Scientist: How does a minibinder cover a greasy patch of helices and a strand while also satisfying that strand's backbone and the charges nearby? That is the problem on this bacterial 2,3-butanediol dehydrogenase.

The target sequence is MKKVALVTGAGQGIGKAIALRLVKDGFAVAIADYNDATAKAVASEINQAGGRAMAVKVDVSDRDQVFAAVEQARKTLGGFDVIVNNAGVAPSTPIESITRRLSTKSTISTSKG

The starting binder, 71 residues long, is SFTVPADKGSYLPIYLDNKDVSIRLRIYFFNEKGEKVLKLEFDLPASKIPVSIIIRAREKGVFIIEIEELN

Colleague: All structures and binding outcomes here are predictions, with no experiment behind them. Each mutant is made from, and compared with, the best design so far, which is the template.

Scientist: If we make D17T and D20T, do we lose affinity?

Colleague: No, predicted affinity is about the same, and the template stays. The binder's loop gives up Asp17's backbone hydrogen bond to target Thr110 and Asp20's contact with target Lys112, so both seem dispensable.

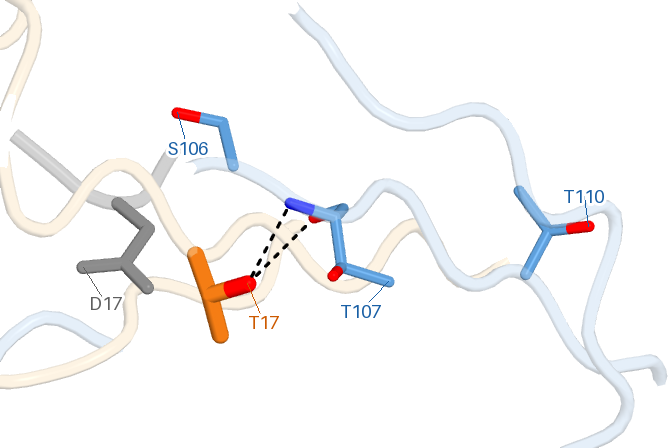
D17T near target Ser106, Thr107 and Thr110, with the old side chain gray, the new one orange and target residues blue. The close-ups each come from a single predicted structure, whose polar contacts are dashed; a bond that most other predictions lack is treated as absent in the text.

Scientist: Is binding lost with Y15K and L44W?

Colleague: Yes, predicted binding declines sharply. Binder position 15 trades packing against target Glu96 and Thr107 for a backbone bond with Ser109. The new tryptophan reaches target Ile18 and Val84, but the binder shifts, losing its salt bridge to target Arg21 and its Leu40 contact with target Val82. The bulky ring may displace its neighbours, though neither replacement is tested alone.

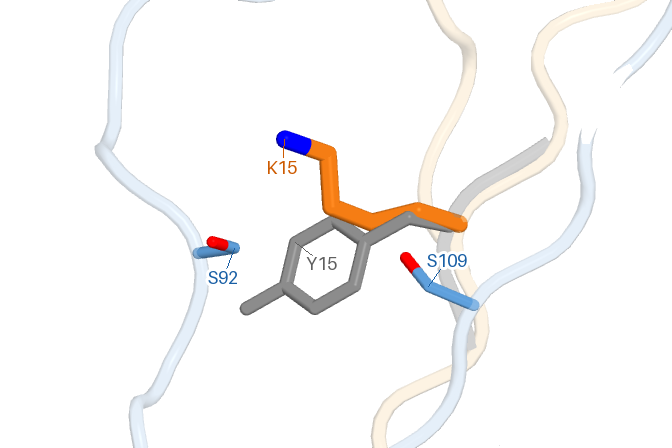
Y15K near target Ser92 and Ser109, with the old binder laid onto the new pose.

Scientist: Should L40Y and I54T go into the affinity-maturation round?

Colleague: No; they seem to undermine modelled binding severely, leaving no reliable placement. In the template, Leu40 nestles among target Leu22, Phe27 and Val82, and binder Ile54 lies against target Ile83 and Thr99. Adding hydroxyl groups to these largely nonpolar contacts is plausibly costly.

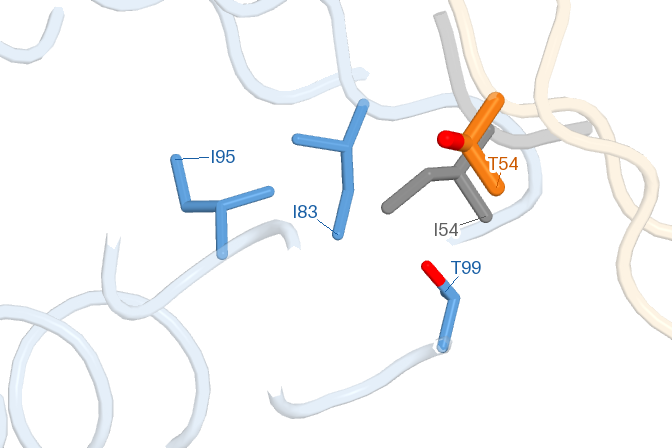
I54T laid onto the earlier pose, near target Ile83, Ile95 and Thr99.

Scientist: If we make Y15K, K19E, E41P and I49N, do we lose affinity?

Colleague: Yes, computed affinity falls. Binder Pro41 still touches target Arg21 but cannot form the salt bridge, and proline generally suits strands poorly. The binder's Lys15 only grazes the target, and its Leu40 leaves target Val82. Binder position 49 keeps touching target Gly88, while 19 has no lasting contact either way.

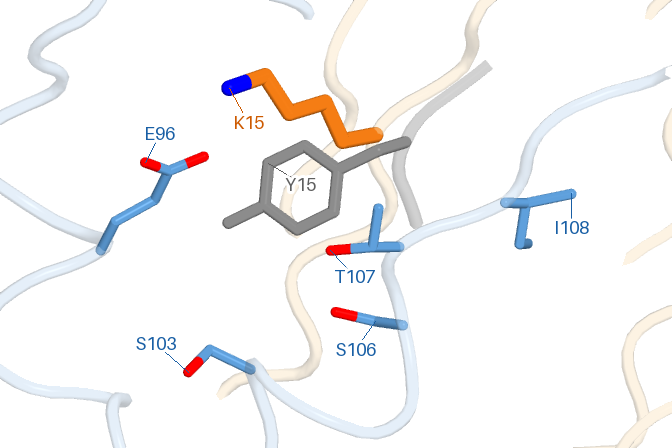
Y15K near target Glu96, Thr107 and Ile108.

Scientist: Is binding lost with L12F, L16G, R56E and E69Y?

Colleague: Yes, predicted binding drops steeply, with no dependable pose. The template's Arg56 lies against target Asp81, so glutamate there may be repelled. Its other three positions make little or no contact, although glycine could loosen a binder strand.

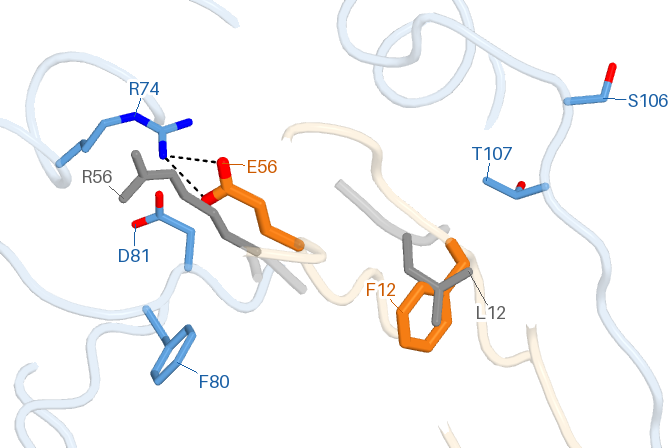
R56E and L12F with target Arg74, Phe80, Asp81, Ser106 and Thr107.

Scientist: Should K39H, L40E, I54P and R56L go forward?

Colleague: No; expected binding is far weaker, and the complex is uncertain. Binder Glu40 would put a charge where leucine meets a nonpolar patch. Binder Pro54 lacks the amide hydrogen for backbone pairing with target Ile83. Either could be damaging, but the four replacements cannot be separated.

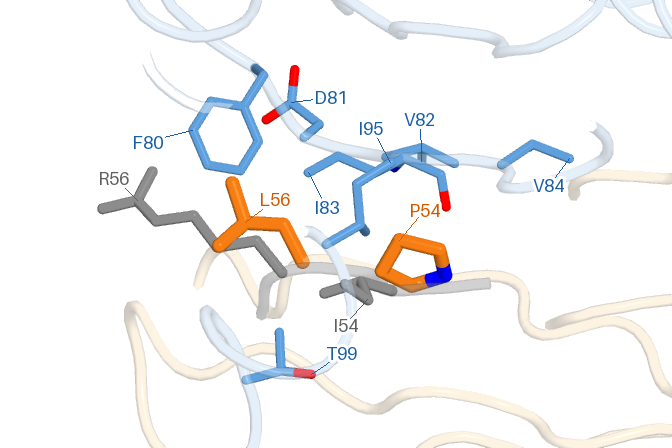
I54P and R56L laid onto the earlier pose, near target Asp81, Ile83 and Thr99.

Scientist: If we make I54L alone, do we lose affinity?

Colleague: No, we gain it in the prediction, and this becomes the template. Leucine keeps the backbone bond and packing with target Ile83 but leaves Thr99. The binder shifts, and its Tyr11 loses target Leu102. These contacts do not explain the gain.

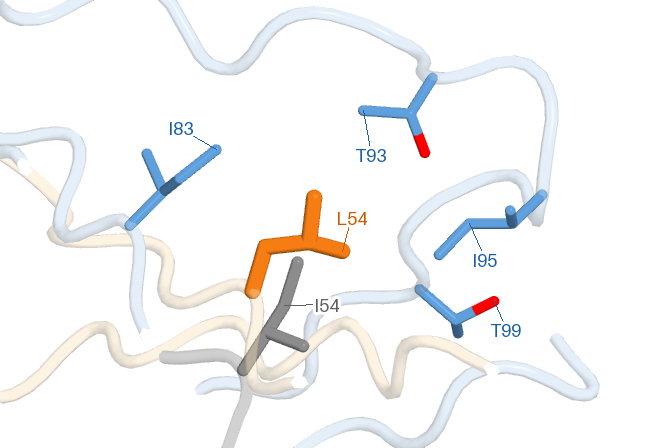
I54L near target Ile83, Thr93, Ile95 and Thr99.

Scientist: Is binding lost with Y11L and I53V?

Colleague: No, predicted binding is gained, and both join the template. Where binder Tyr11 touches only target Phe80, the leucine adds Leu102 and Ser103, with a backbone hydrogen bond to the latter. Binder position 53 eases off target Val84, while the shifted pose brings binder Pro13 and Ile49 onto target Thr99 and Gly88. Leucine may fit better than the larger tyrosine, but the gain belongs to the pair.

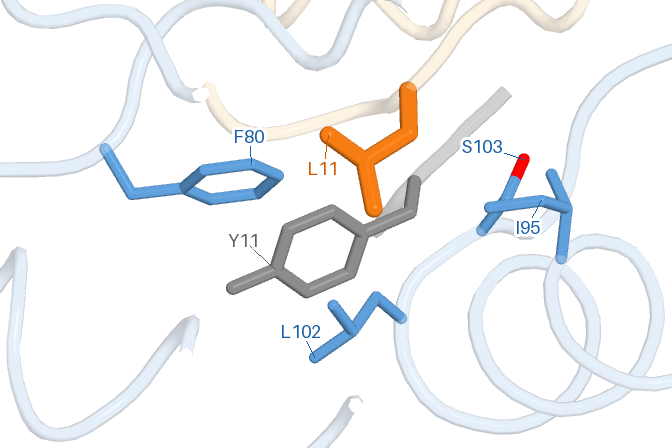
Y11L near target Phe80, Ile95, Leu102 and Ser103.

Scientist: Should K39D go into the maturation round?

Colleague: No; it seems to undermine computed binding badly, although binder Lys39 only brushes target Phe27. Aspartate makes no lasting contact, and the pose moves. Despite some new packing, binder Leu40, Glu41 and Phe42 stop resting against target Val82, Arg21 and Val84, respectively. Aspartate, a poor strand former, may unsettle this whole stretch.

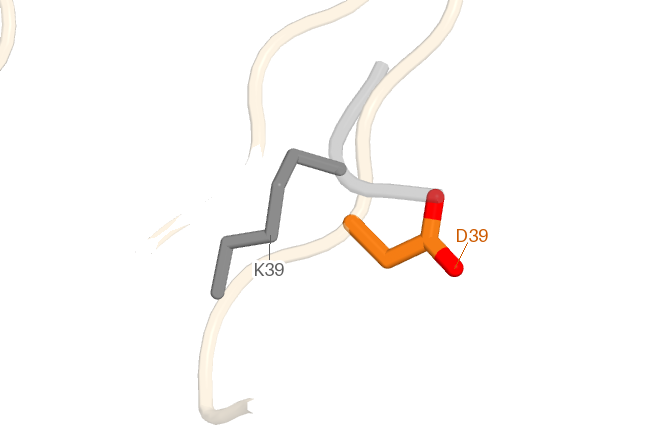
K39D, with no target residue close enough to draw.

Scientist: If we make E41D and S52D, do we lose affinity?

Colleague: Yes, predicted affinity falls. Binder Asp41 keeps the salt bridge to target Arg21 and adds a backbone hydrogen bond, while binder Asp52 still pairs with target Asn85. The cost may lie elsewhere, as binder Pro13 and Ile55 lose target Thr99 and Val82.

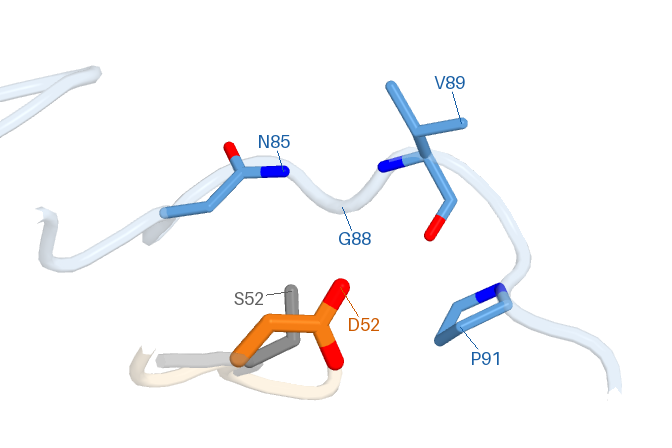
S52D near target Asn85, Gly88, Val89 and Pro91, with the old binder laid onto the new pose.

Scientist: Is binding lost with S10E and D17N?

Colleague: No, modelled binding is roughly preserved, and the template stands. Binder position 10 loses its contact with target Lys105, and 17 its backbone bond with target Lys112. Packing on target Thr99 and Gly88 also goes, so none of these contacts seems decisive here.

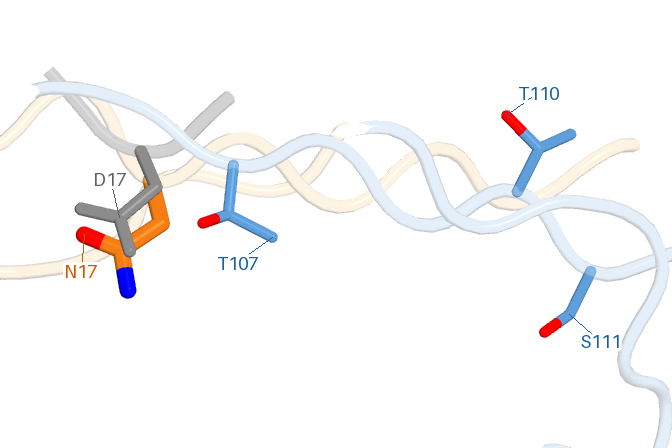
D17N near target Thr107, Thr110 and Ser111.

Scientist: Should V4S and A6E go forward?

Colleague: No; predicted binding is far poorer, with no convincing docked arrangement. The template's Val4 rests on target Ile108, while its Ala6 has no stable contact. Polar replacements might spoil that packing or the binder's own fold.

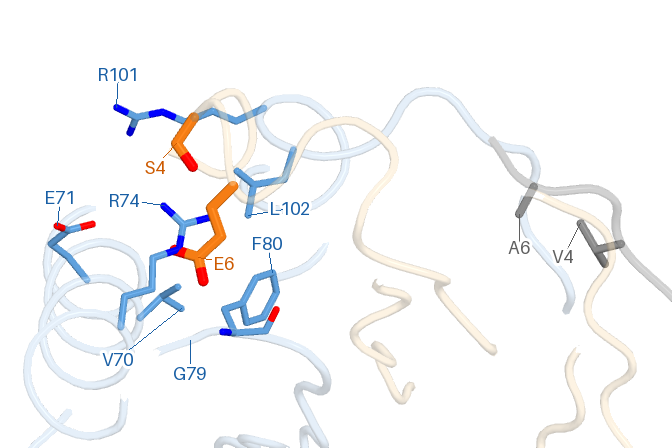
V4S and A6E laid onto the earlier pose, with target Arg74, Phe80, Arg101 and Leu102.

Scientist: If we make V37I, F42L, V51I and L54I, do we lose affinity?

Colleague: No, computed affinity rises, and all four enter the template. As the pose shifts, binder Leu42 keeps target Ile18 and exchanges Val84 for Leu22, perhaps fitting the helix better. Binder position 54, isoleucine again, retains only its backbone bond with target Ile83. Positions 37 and 51 of the binder still make little or no contact. No single replacement can claim the gain.

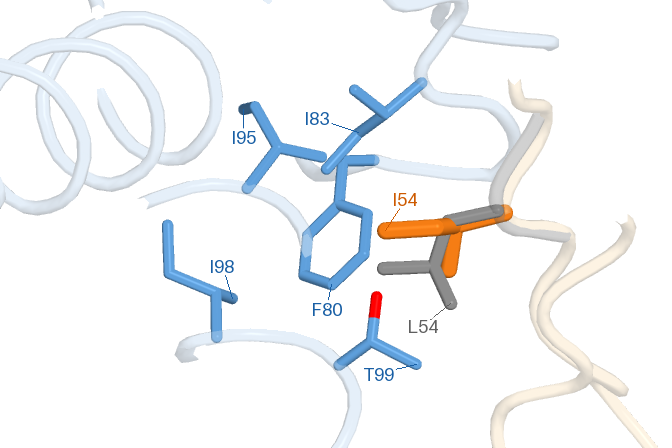
L54I near target Phe80, Ile83, Ile95, Ile98 and Thr99.

Scientist: Is binding lost with Y15R and S52D?

Colleague: No, predicted binding is about level, so neither is adopted. In a shifted pose, binder position 15 loses its backbone bond with target Ile108. Binder Asp52 keeps the pairing with target Asn85 and adds contact with Ile95, so aspartate seems tolerable in this setting.

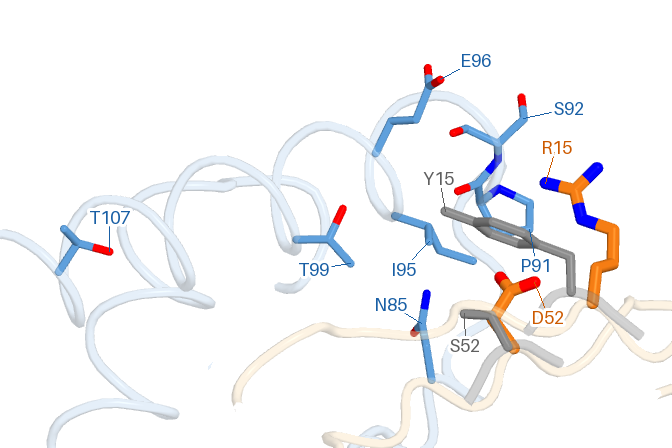
S52D and Y15R with target Asn85, Pro91, Ile95 and Thr107.

Scientist: Should L44P, I49V, R56E and R58G go into the maturation round?

Colleague: No; they seem to weaken modelled binding greatly. Removing the arginines costs both salt bridges to target Asp81 and hydrogen bonds to the target backbone at Lys2 and Phe80, although binder Glu56 keeps its strand pairing. Binder Pro44 loses target Ile18, and binder Val49 hardly reaches target Gly88. New contacts in the shifted pose, including binder Asp43's salt bridge to target Arg21, apparently cannot compensate.

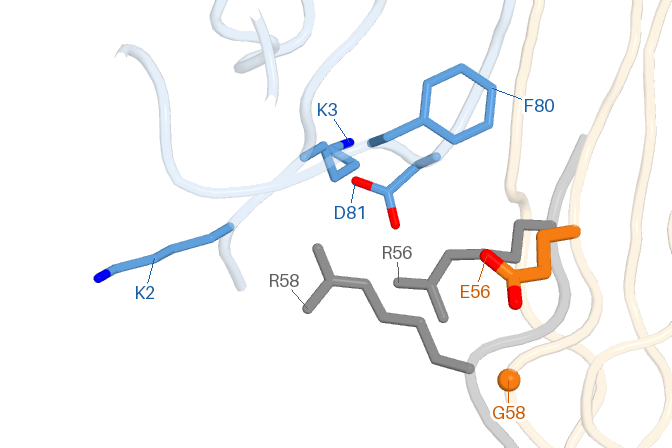
R56E and R58G near target Lys2, Lys3, Phe80 and Asp81.

Scientist: If we make Y15N and L16F, do we lose affinity?

Colleague: No, expected affinity is roughly kept, as is the template. Binder Asn15 gives up the backbone bond with target Ile108, and binder position 16 remains without a lasting partner. The pose shifts and binder Arg56 loses its salt bridge to target Asp81, perhaps tolerably because binder Arg58 retains one.

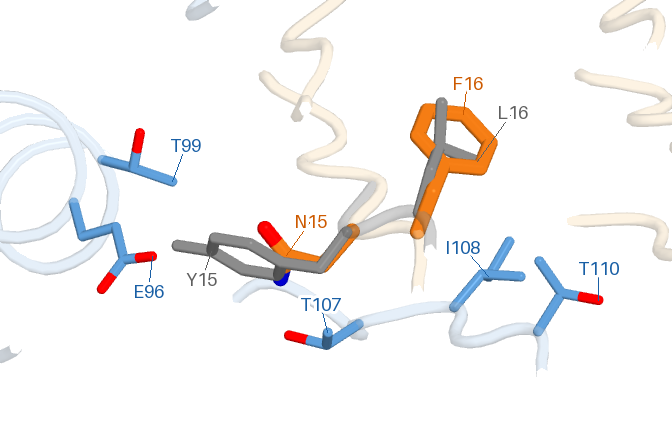
Y15N and L16F near target Glu96, Thr107, Ile108 and Thr110.

Scientist: Is binding lost with V53L and R58N?

Colleague: Yes, predicted binding declines. Binder Asn58 offers target Asp81 a hydrogen bond in place of a salt bridge and no longer reaches target Lys2. Binder Leu53 packs against target Val84 and binder Glu69 forms a salt bridge with target Lys112, but binder Leu40 loses target Val82. Either lost charge or added bulk could be responsible.

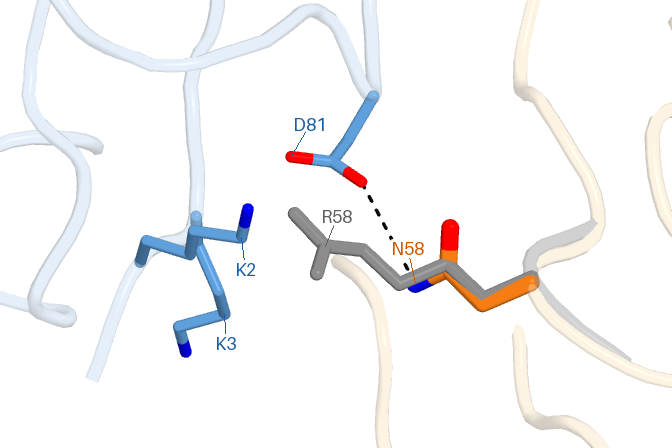
R58N near target Lys2, Lys3 and Asp81.

Scientist: Which design comes out best overall?

Colleague: The template carrying Y11L, V37I, F42L, V51I and I53V, with position 54 back at isoleucine. It is predicted to bind far better than the start, through a confidently modelled interface.

Its sequence is SFTVPADKGSLLPIYLDNKDVSIRLRIYFFNEKGEKILKLELDLPASKIPISVIIRAREKGVFIIEIEELN

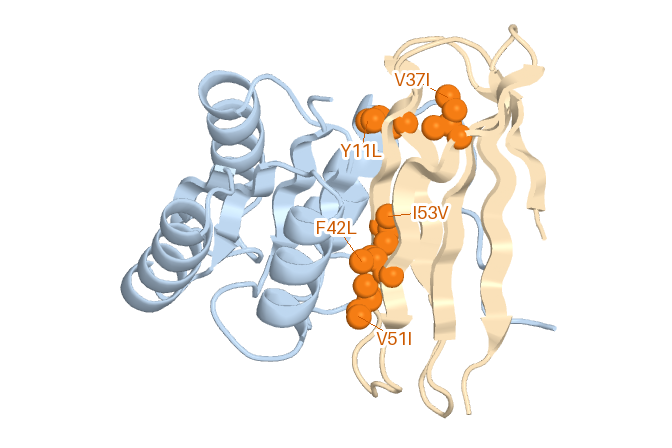
The final complex, with the target pale blue, the binder pale orange and side chains that differ from the start as orange spheres.

Scientist: So what does this target want from a binder?

Colleague: The predictions favor a binder strand whose positions 52, 54 and 56 pair with the backbone of target Asn85, Ile83 and Asp81, with isoleucine or leucine at 54. Around it they favor medium-sized nonpolar side chains: binder Leu11 against target Phe80 and Leu102, and binder Leu40, Leu42, Leu44 and Ile55 over target Ile18, Leu22, Phe27 and Val82. At the edges they favor complementary charges, with binder Glu41 facing target Arg21, and binder Arg56 and Arg58 facing target Asp81. The binder's loop positions 17 and 20 look permissive, and 15 accepts some replacements.

They disfavor aspartate at binder position 39, even though it lies at the fringe of the interface. The other warnings come from combined replacements and are less certain: avoid proline in the contacting strands, polar groups at binder positions 4, 40 and 54, tryptophan at 44, and loss of the arginines beside target Asp81.